Researcher: The target is 50S ribosomal protein L7 from Clostridiaceae: MSRFLSFLGITRKSGNAVLGYNKNEETLRTGRLHLLIVSKDAAQNTKEKFVKLAGEAGVPLIEDFTPYELGQALGMDEIAVVGIKDAKMAAKLLSIAGQGQENNK

The starting nanobody, numbered sequentially along its chain, is: DVQLVESGGGLVQPGGSLRLSCVASGFTVRFFQMGWVRQAPGKGLEWVSEINQTGTTSYADSVKGRFAISRDNAKNTLYLQMNRLKPEDTAVYYCARGEIRRLRGFYAGQGTQVTVSS

Predicted starting complex, target first:
Amino acid sequence: MSRFLSFLGITRKSGNAVLGYNKNEETLRTGRLHLLIVSKDAAQNTKEKFVKLAGEAGVPLIEDFTPYELGQALGMDEIAVVGIKDAKMAAKLLSIAGQGQENNK
Amino acid sequence: DVQLVESGGGLVQPGGSLRLSCVASGFTVRFFQMGWVRQAPGKGLEWVSEINQTGTTSYADSVKGRFAISRDNAKNTLYLQMNRLKPEDTAVYYCARGEIRRLRGFYAGQGTQVTVSS
Repeated sequence: MSRFLSFLGITRKSGNAVLGYNKNEETLRTGRLHLLIVSKDAAQNTKEKFVKLAGEAGVPLIEDFTPYELGQALGMDEIAVVGIKDAKMAAKLLSIAGQGQENNK
Repeated sequence: DVQLVESGGGLVQPGGSLRLSCVASGFTVRFFQMGWVRQAPGKGLEWVSEINQTGTTSYADSVKGRFAISRDNAKNTLYLQMNRLKPEDTAVYYCARGEIRRLRGFYAGQGTQVTVSS
């Protein structure tokens, strides 16, 4: 399991993960979300909805993982939408994801 | 530390072209909505263009068909290609991260001057 997915699991155990379409849509409206993760295989209308909402809220968005990968990290079968409520944990996840892209060779 | 550094401005004749660059550090551009705003002499800020996290682009009506926003994720860099430039495009151009179209909740660099002289 990648460093990203391992740390994602910690966010749920600490109560800082928001799970699923409806809760994430609501949480974005309140301004309490610091990172949004949408599975790369999510339905087109789900992707379009959350990309728009994240952009309007200034919330960063990661699409790097399948619903299965996200589900395994969170102790679930599959999940399409995961949000992070804690700013420090969101920053850590973004750092891990950015380093994997920029420095991995 | 988060930094945005714009470059590529200059003096150009009407009808000319310029390509602006914005190098980002301290964060990864592909995870954020990015864009360009500008400020003409004696005027307020004006939204120019944005690119969202999936690469979808949007433009102000005054620049549609003439300007093209893009990014190079490997270089962590945002671009604005400006074609068929007009005197009214004269402004300081700022690269920005965040809620750009509504001109709120965004972080911007120091800007680069574009002057289109007729």

Modeller: All structures and binding effects here are computed, so experiments might show otherwise.

Researcher: Tell me what the binder substitution G98Y does to affinity for the target.

Modeller: It lowers predicted affinity sharply. The binder's Gly98 only grazes target Gly55, and with tyrosine there is no reliable binding pose. A large ring may not fit where glycine sits, or may reshape the binder's loop.

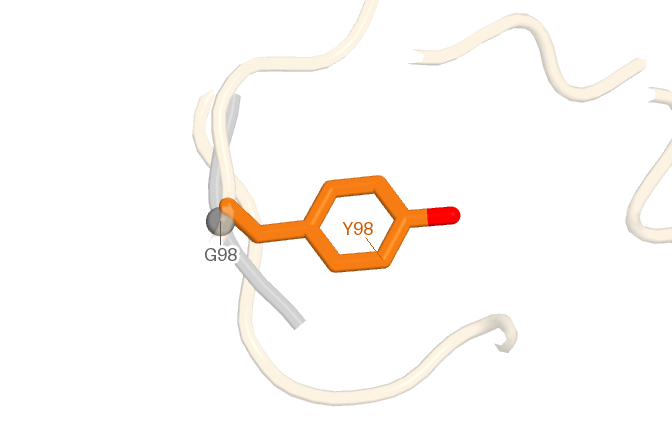
G98Y, with the old side chain gray and the new one orange; target residues are blue in close-ups, though none is near enough to appear here. Here and below, any dashes link polar atoms that lie close in one sampled model; the description keeps to bonds found in a majority of the models.

Researcher: What verdict would you give F32W for binding the target?

Modeller: Favourable; predicted binding goes up. Both Phe32 and Trp32 rest against Pro60 in a target loop. Aromatic faces pair well with proline rings, and the broader indole probably covers this one more fully. This variant becomes the parent sequence, on which the next trial builds.

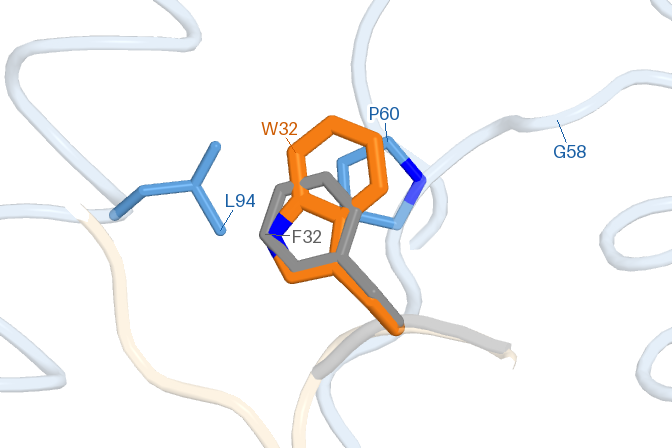
F32W beside target Gly58, Pro60 and Leu94.

Researcher: Does the T54H variant retain less affinity than the parent sequence?

Modeller: No, it is predicted to have more. The binder's Thr54 meets only target Val51. His54 keeps that contact, reaches target Lys47 and Glu63, and hydrogen-bonds to Glu63, while binder Gln53 also settles against Val51. Imidazole seems suited to this mixed patch, offering both a flat packing surface and a polar nitrogen. T54H is carried forward.

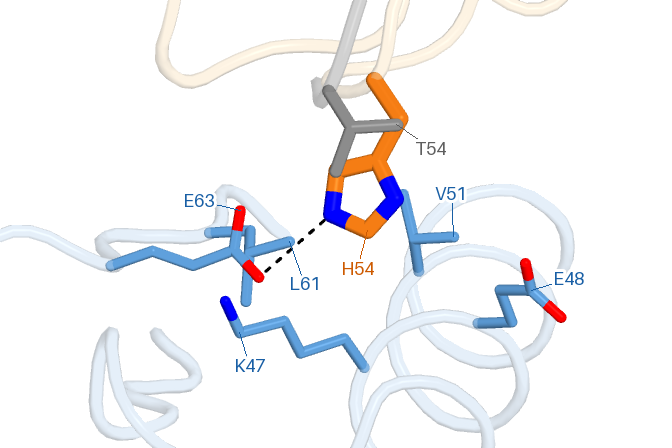
T54H among target Lys47, Val51 and Glu63.

Researcher: Does the R30D variant bind less or more avidly than the parent sequence?

Modeller: Far less avidly, by prediction. The binder's Arg30 forms a salt bridge with target Asp64, and lies against target Gln101 with a hydrogen bond. With aspartate, the binder cannot be placed with confidence. A short, negative side chain would forfeit the bridge and could repel Asp64.

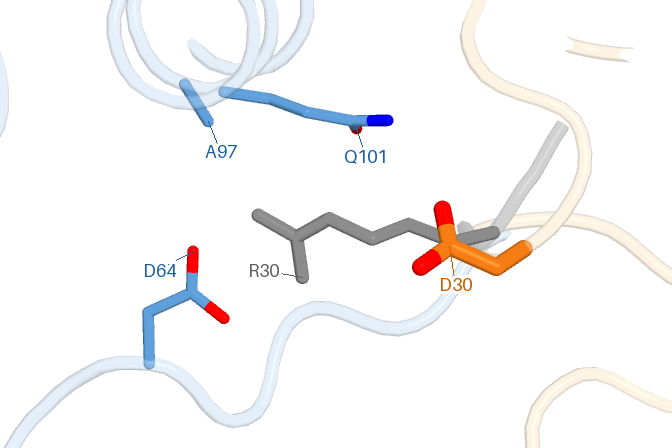
R30D with target Asp64, Ala97 and Gln101.

Researcher: Do R30H and E99L together render the binder less effective?

Modeller: Yes, it is expected to bind much less effectively, and no dependable pose emerges. Histidine is shorter than arginine and mostly neutral, so it is probably a poor partner for target Asp64. Leucine removes the charge of binder Glu99, which in the parent sequence only brushes target Glu56 and Gly58. This trial cannot separate the two effects.

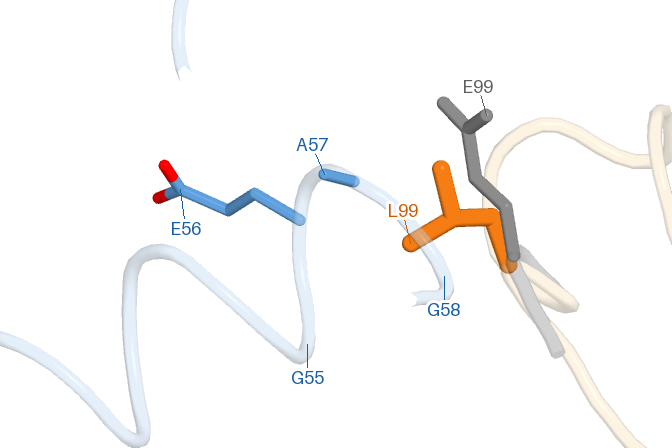
E99L near target Gly55, Glu56, Ala57 and Gly58.

Researcher: Does the T28R variant hold on to the target more tightly?

Modeller: Seemingly not; its modelled grip stays similar. The binder's Thr28 skims target Gly98 and Gln101, whereas Arg28 presses against that glycine and forms a salt bridge with target Glu102. The added contacts do not explain the flat result, though exposed ion pairs often yield little. Thr28 stays in the parent sequence.

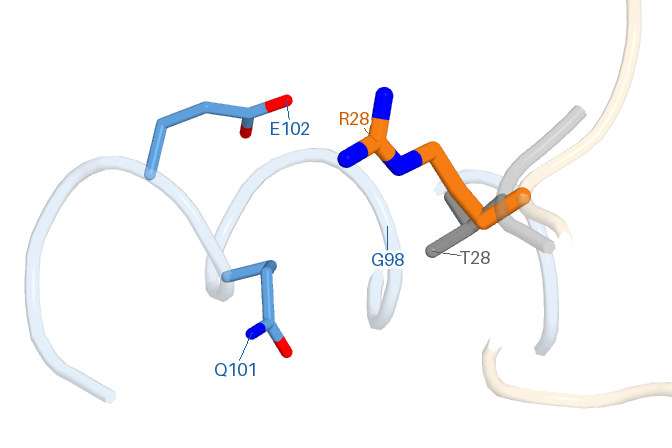
T28R alongside target Gly98, Gln101 and Glu102.

Researcher: Tell me what H54G with E99Y does to affinity.

Modeller: The pair lowers computed affinity greatly. The binder's Gly54 loses target Lys47 and Glu63 and scarcely reaches Val51, while Tyr99 leans on target Glu56. The pose shifts, binder Arg30 loses its hydrogen bond to target Gln101, and binder Gln53 leaves Val51. Removing the histidine plausibly matters, but the tyrosine may contribute.

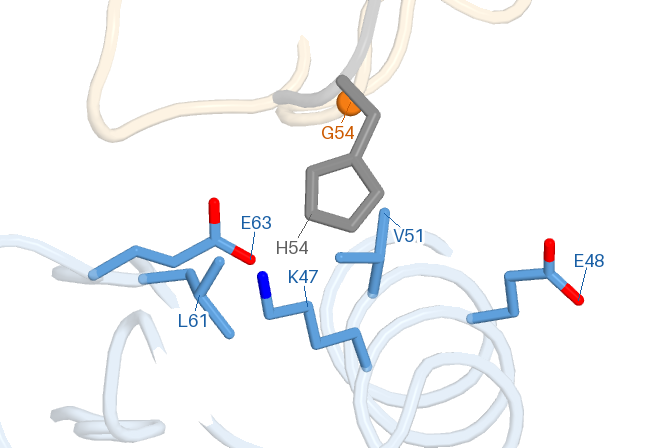
H54G with target Lys47, Val51 and Glu63.

Researcher: What is your verdict on W32V?

Modeller: Strongly unfavourable; predicted binding goes down. The binder's Trp32 covers target Pro60, and valine leaves no convincing pose. Hydrophobic character alone appears insufficient, perhaps because a short, branched side chain lacks the reach and flat face of a ring.

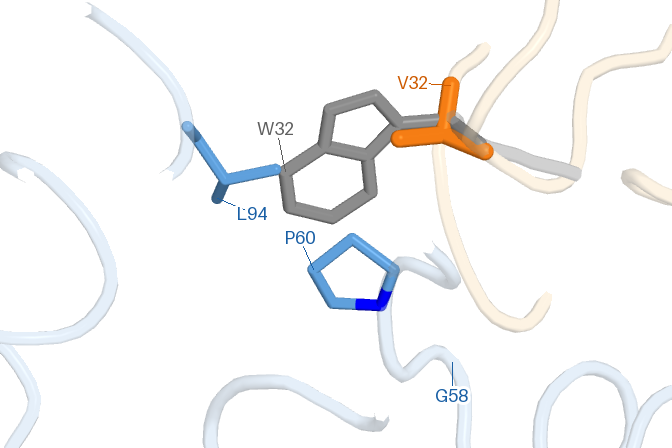
W32V beside target Gly58, Pro60 and Leu94.

Researcher: Does the variant with R30Y and H54A retain less affinity than the parent sequence?

Modeller: Yes, it is predicted to retain far less, and its placement is uncertain. Tyrosine cannot reproduce the salt bridge to target Asp64, and an alanine side chain cannot hydrogen-bond to target Glu63. Two neighbouring acids would thus lose their partners, though each substitution's share is unknown.

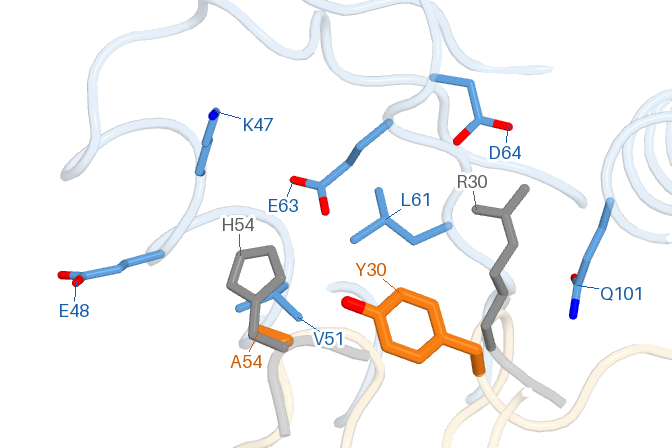
H54A and R30Y with target Val51, Glu63, Asp64 and Gln101.

Researcher: Would the H54N variant bind less or more avidly?

Modeller: Less avidly, as modelled. The binder's Asn54 still meets target Val51, but the contacts with Lys47 and Glu63 disappear, hydrogen bond included, and binder Gln53 slips off Val51. Asparagine can donate hydrogen bonds too, so histidine's advantage may lie in its reach and ring shape.

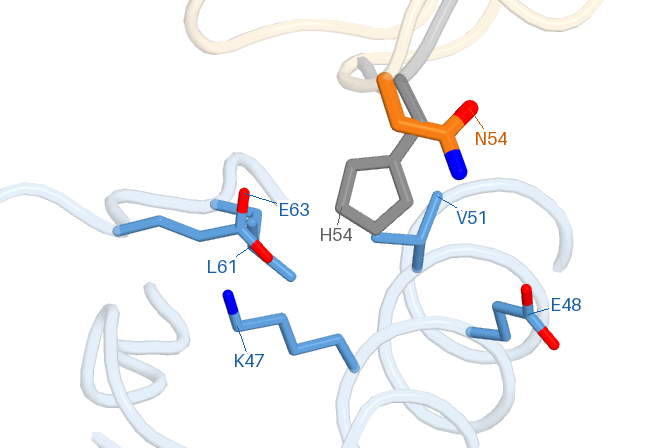
H54N among target Lys47, Val51 and Glu63.

Researcher: Do R30S and Q53F make the binder less effective at binding?

Modeller: Yes, much less effective in the prediction, with no trustworthy pose. Serine lacks the charge that pairs with target Asp64. The binder's Gln53 lies against target Val51 and Leu61 and hydrogen-bonds to the backbone of Val59, a bond that a phenyl ring cannot make. Either substitution could be responsible.

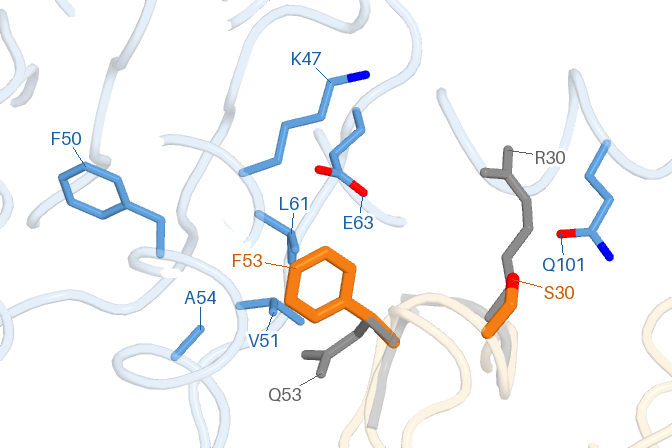
Q53F and R30S with target Phe50, Val51, Leu61 and Gln101.

Researcher: Does the variant with Q33T and R102K hold on more tightly?

Modeller: Apparently not; its predicted grip is about the same. The binder's Gln33 contacts target Gly55 and hydrogen-bonds to its backbone, whereas Thr33 hardly reaches it. Binder Arg102 has no stable partner, and Lys102 merely grazes target Glu56. Elsewhere, binder Glu99 gains contact with target Ala57, while Gln53 loses target Val51 and its bond to Val59. Gains may offset losses, or those bonds may be worth little. Neither substitution is kept.

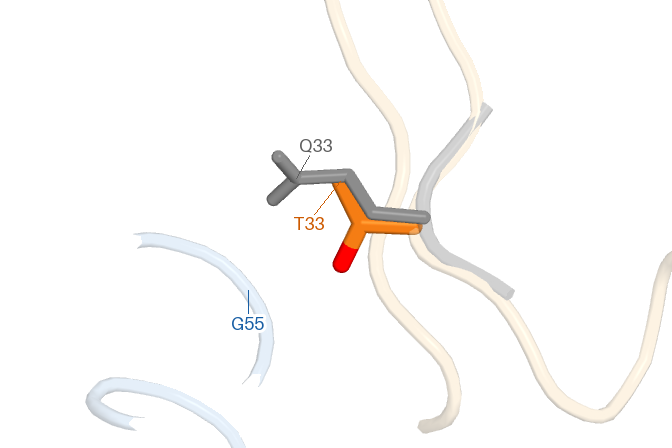
Q33T next to target Gly55.

Researcher: Tell me what W32L plus N52V does to affinity.

Modeller: It lowers expected affinity steeply, leaving no well-defined pose. Leucine removes the aromatic face over target Pro60, and valine replaces binder Asn52, which sits against target Val51. The loss resembles that with W32V, but an effect of N52V cannot be excluded.

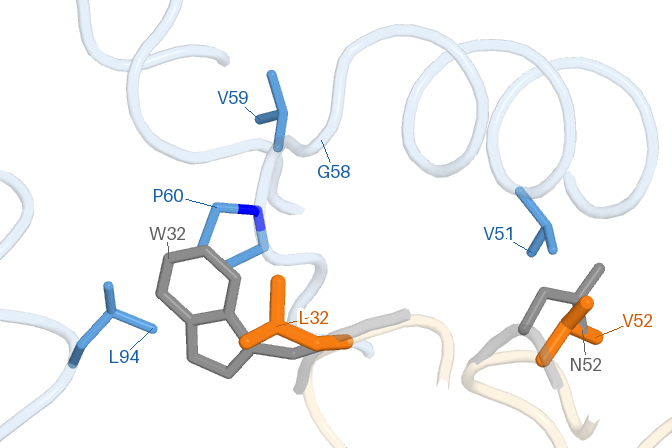
W32L and N52V with target Val51, Pro60 and Leu94.

Researcher: What verdict would you give G98S?

Modeller: Neutral; computed binding is roughly flat. Glycine and serine at binder position 98 both just brush target Gly58, so a small side chain seems tolerable. The binder's Gln33 and Gln53 lose their hydrogen bonds to the backbone of target Gly55 and Val59, again suggesting that these bonds are dispensable. The parent sequence keeps glycine.

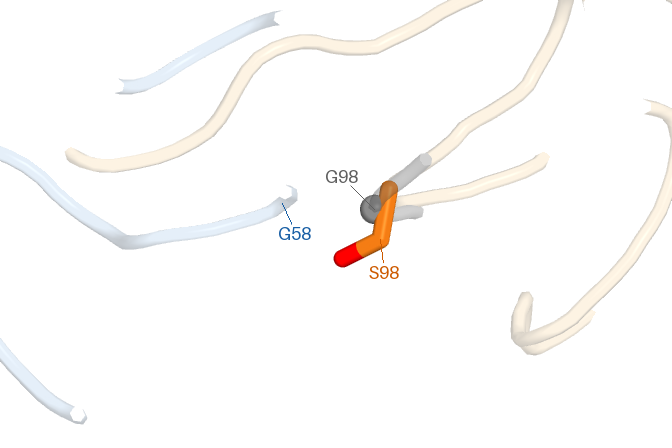
G98S next to target Gly58.

Researcher: Does the variant with F31L and W32Q retain less affinity?

Modeller: Yes, far less by prediction, and it has no reliable placement. The binder's Phe31 nestles among target Ile62, Leu94, Ala97 and Gly98, with a backbone-to-backbone hydrogen bond to Leu61. Leucine could keep that bond in principle but may fill the hydrophobic patch less well, while glutamine takes the ring away from target Pro60. Their separate costs are unresolved.

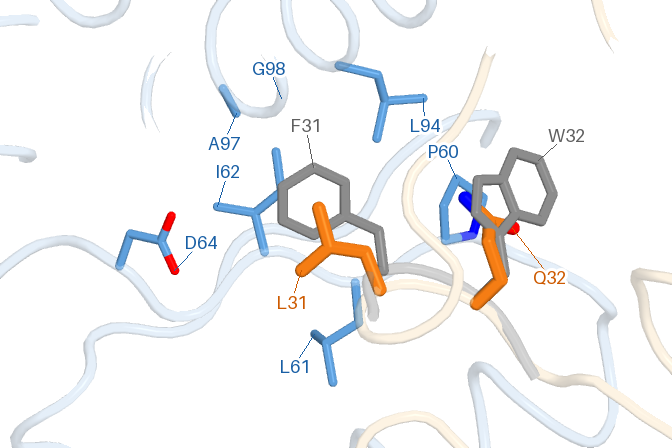
F31L and W32Q with target Pro60, Leu61, Ile62, Leu94, Ala97 and Gly98.

Researcher: With W32F and H54S, is binding less or more avid than for the parent sequence?

Modeller: Much less avid, as computed. The binder's Phe32 still rests on target Pro60, but Ser54 keeps only target Val51, giving up Lys47 and Glu63, and binder Gln53 loses Val51. Earlier trials favour tryptophan and histidine individually, so both substitutions probably cost something.

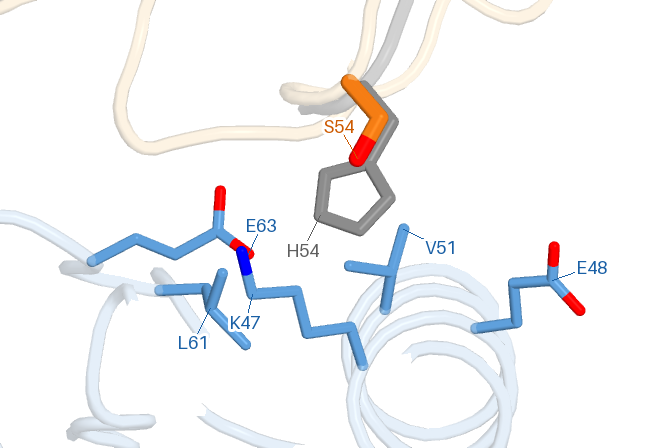
H54S among target Lys47, Val51 and Glu63.

Researcher: Does G98P render the binder less effective?

Modeller: Yes, predicted binding is far weaker. The binder's Gly98 makes only glancing contact with target Gly58, yet proline leaves no credible pose. So slight a contact cannot explain this. With serine tolerated and tyrosine not, the loop may need a small residue and a backbone shape that proline forbids.

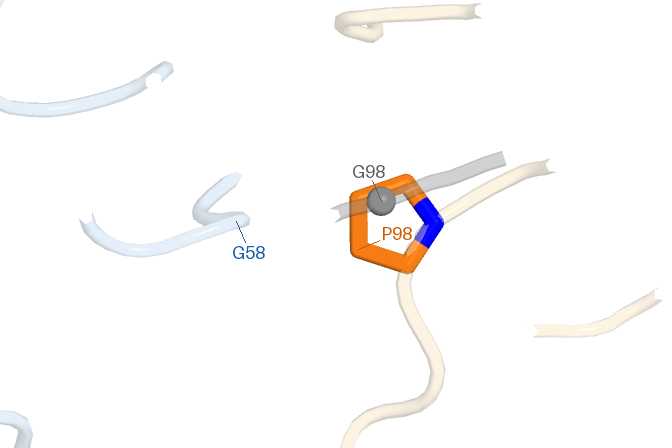
G98P next to target Gly58.

Researcher: Does the variant with R30S alone hold on more tightly?

Modeller: Seemingly not; its modelled grip loosens greatly, and the pose becomes uncertain. Serine has neither the charge nor the length with which arginine engages target Asp64 and Gln101. A large loss therefore needs no repelling charge here. R30S could also account for the earlier result with Q53F, whose own effect stays unknown.

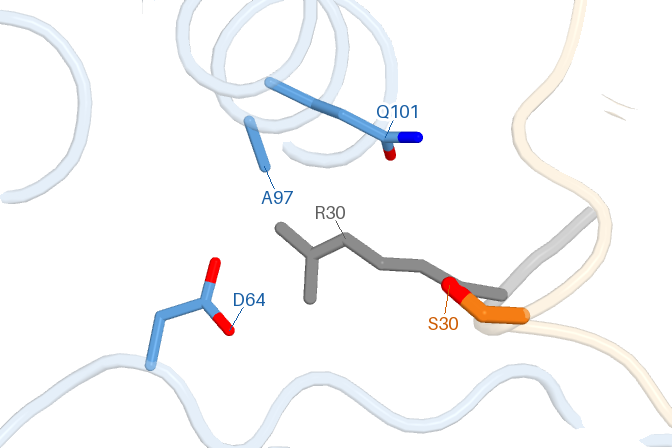
R30S with target Asp64, Ala97 and Gln101.

Researcher: Tell me what T28F with E99T does to affinity.

Modeller: The pair raises predicted affinity. Where binder Thr28 only skims the surface, Phe28 lies against Gly98 and Gln99 in a target helix. Binder Thr99 settles on target Ala57, replacing glutamate's faint contacts with Glu56 and Gly58. Binder Arg30 trades its hydrogen bond to target Gln101 for one to the backbone of Ala97. The target's glycine may leave room for a ring, and dropping a negative charge near Glu56 may help, but neither substitution is isolated. Both are kept.

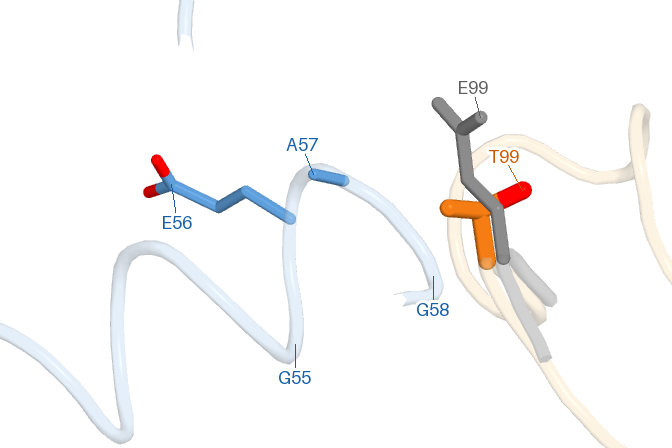
E99T near target Gly55, Glu56, Ala57 and Gly58.

Researcher: Which design is best overall?

Modeller: The one carrying T28F, F32W, T54H and E99T, which has a confidently modelled interface and is predicted to bind far better than the start: DVQLVESGGGLVQPGGSLRLSCVASGFFVRFWQMGWVRQAPGKGLEWVSEINQHGTTSYADSVKGRFAISRDNAKNTLYLQMNRLKPEDTAVYYCARGTIRRLRGFYAGQGTQVTVSS

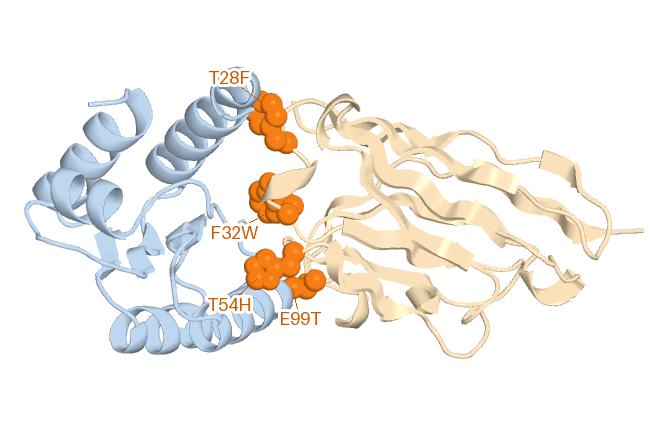
The whole final complex, with the target pale blue, the binder pale orange and the side chains that differ from the start as orange spheres.

Researcher: What does this target want from a binder?

Modeller: The predictions favour a binder that engages the target loop from Pro60 to Asp64 and the helices beside it. The clearest preferences are a long, positive Arg30 for target Asp64, a broad aromatic Trp32 over target Pro60, and His54, whose ring spans target Lys47 and Val51 while bonding to Glu63.

The binder's Phe31 fills the hydrophobic patch around target Ile62 and Leu94, and its Asn52 and Gln53 cover target Val51, although none of these is varied alone. An aromatic residue at binder position 28 and a small, neutral one at 99 are favoured as a pair.

The predictions argue against acidic or small residues at binder position 30, non-aromatic ones at 32, shorter replacements for histidine at 54, and bulk or proline at 98. An extra salt bridge from position 28 brings no clear predicted gain, so a new contact is not in itself a reason to keep a substitution.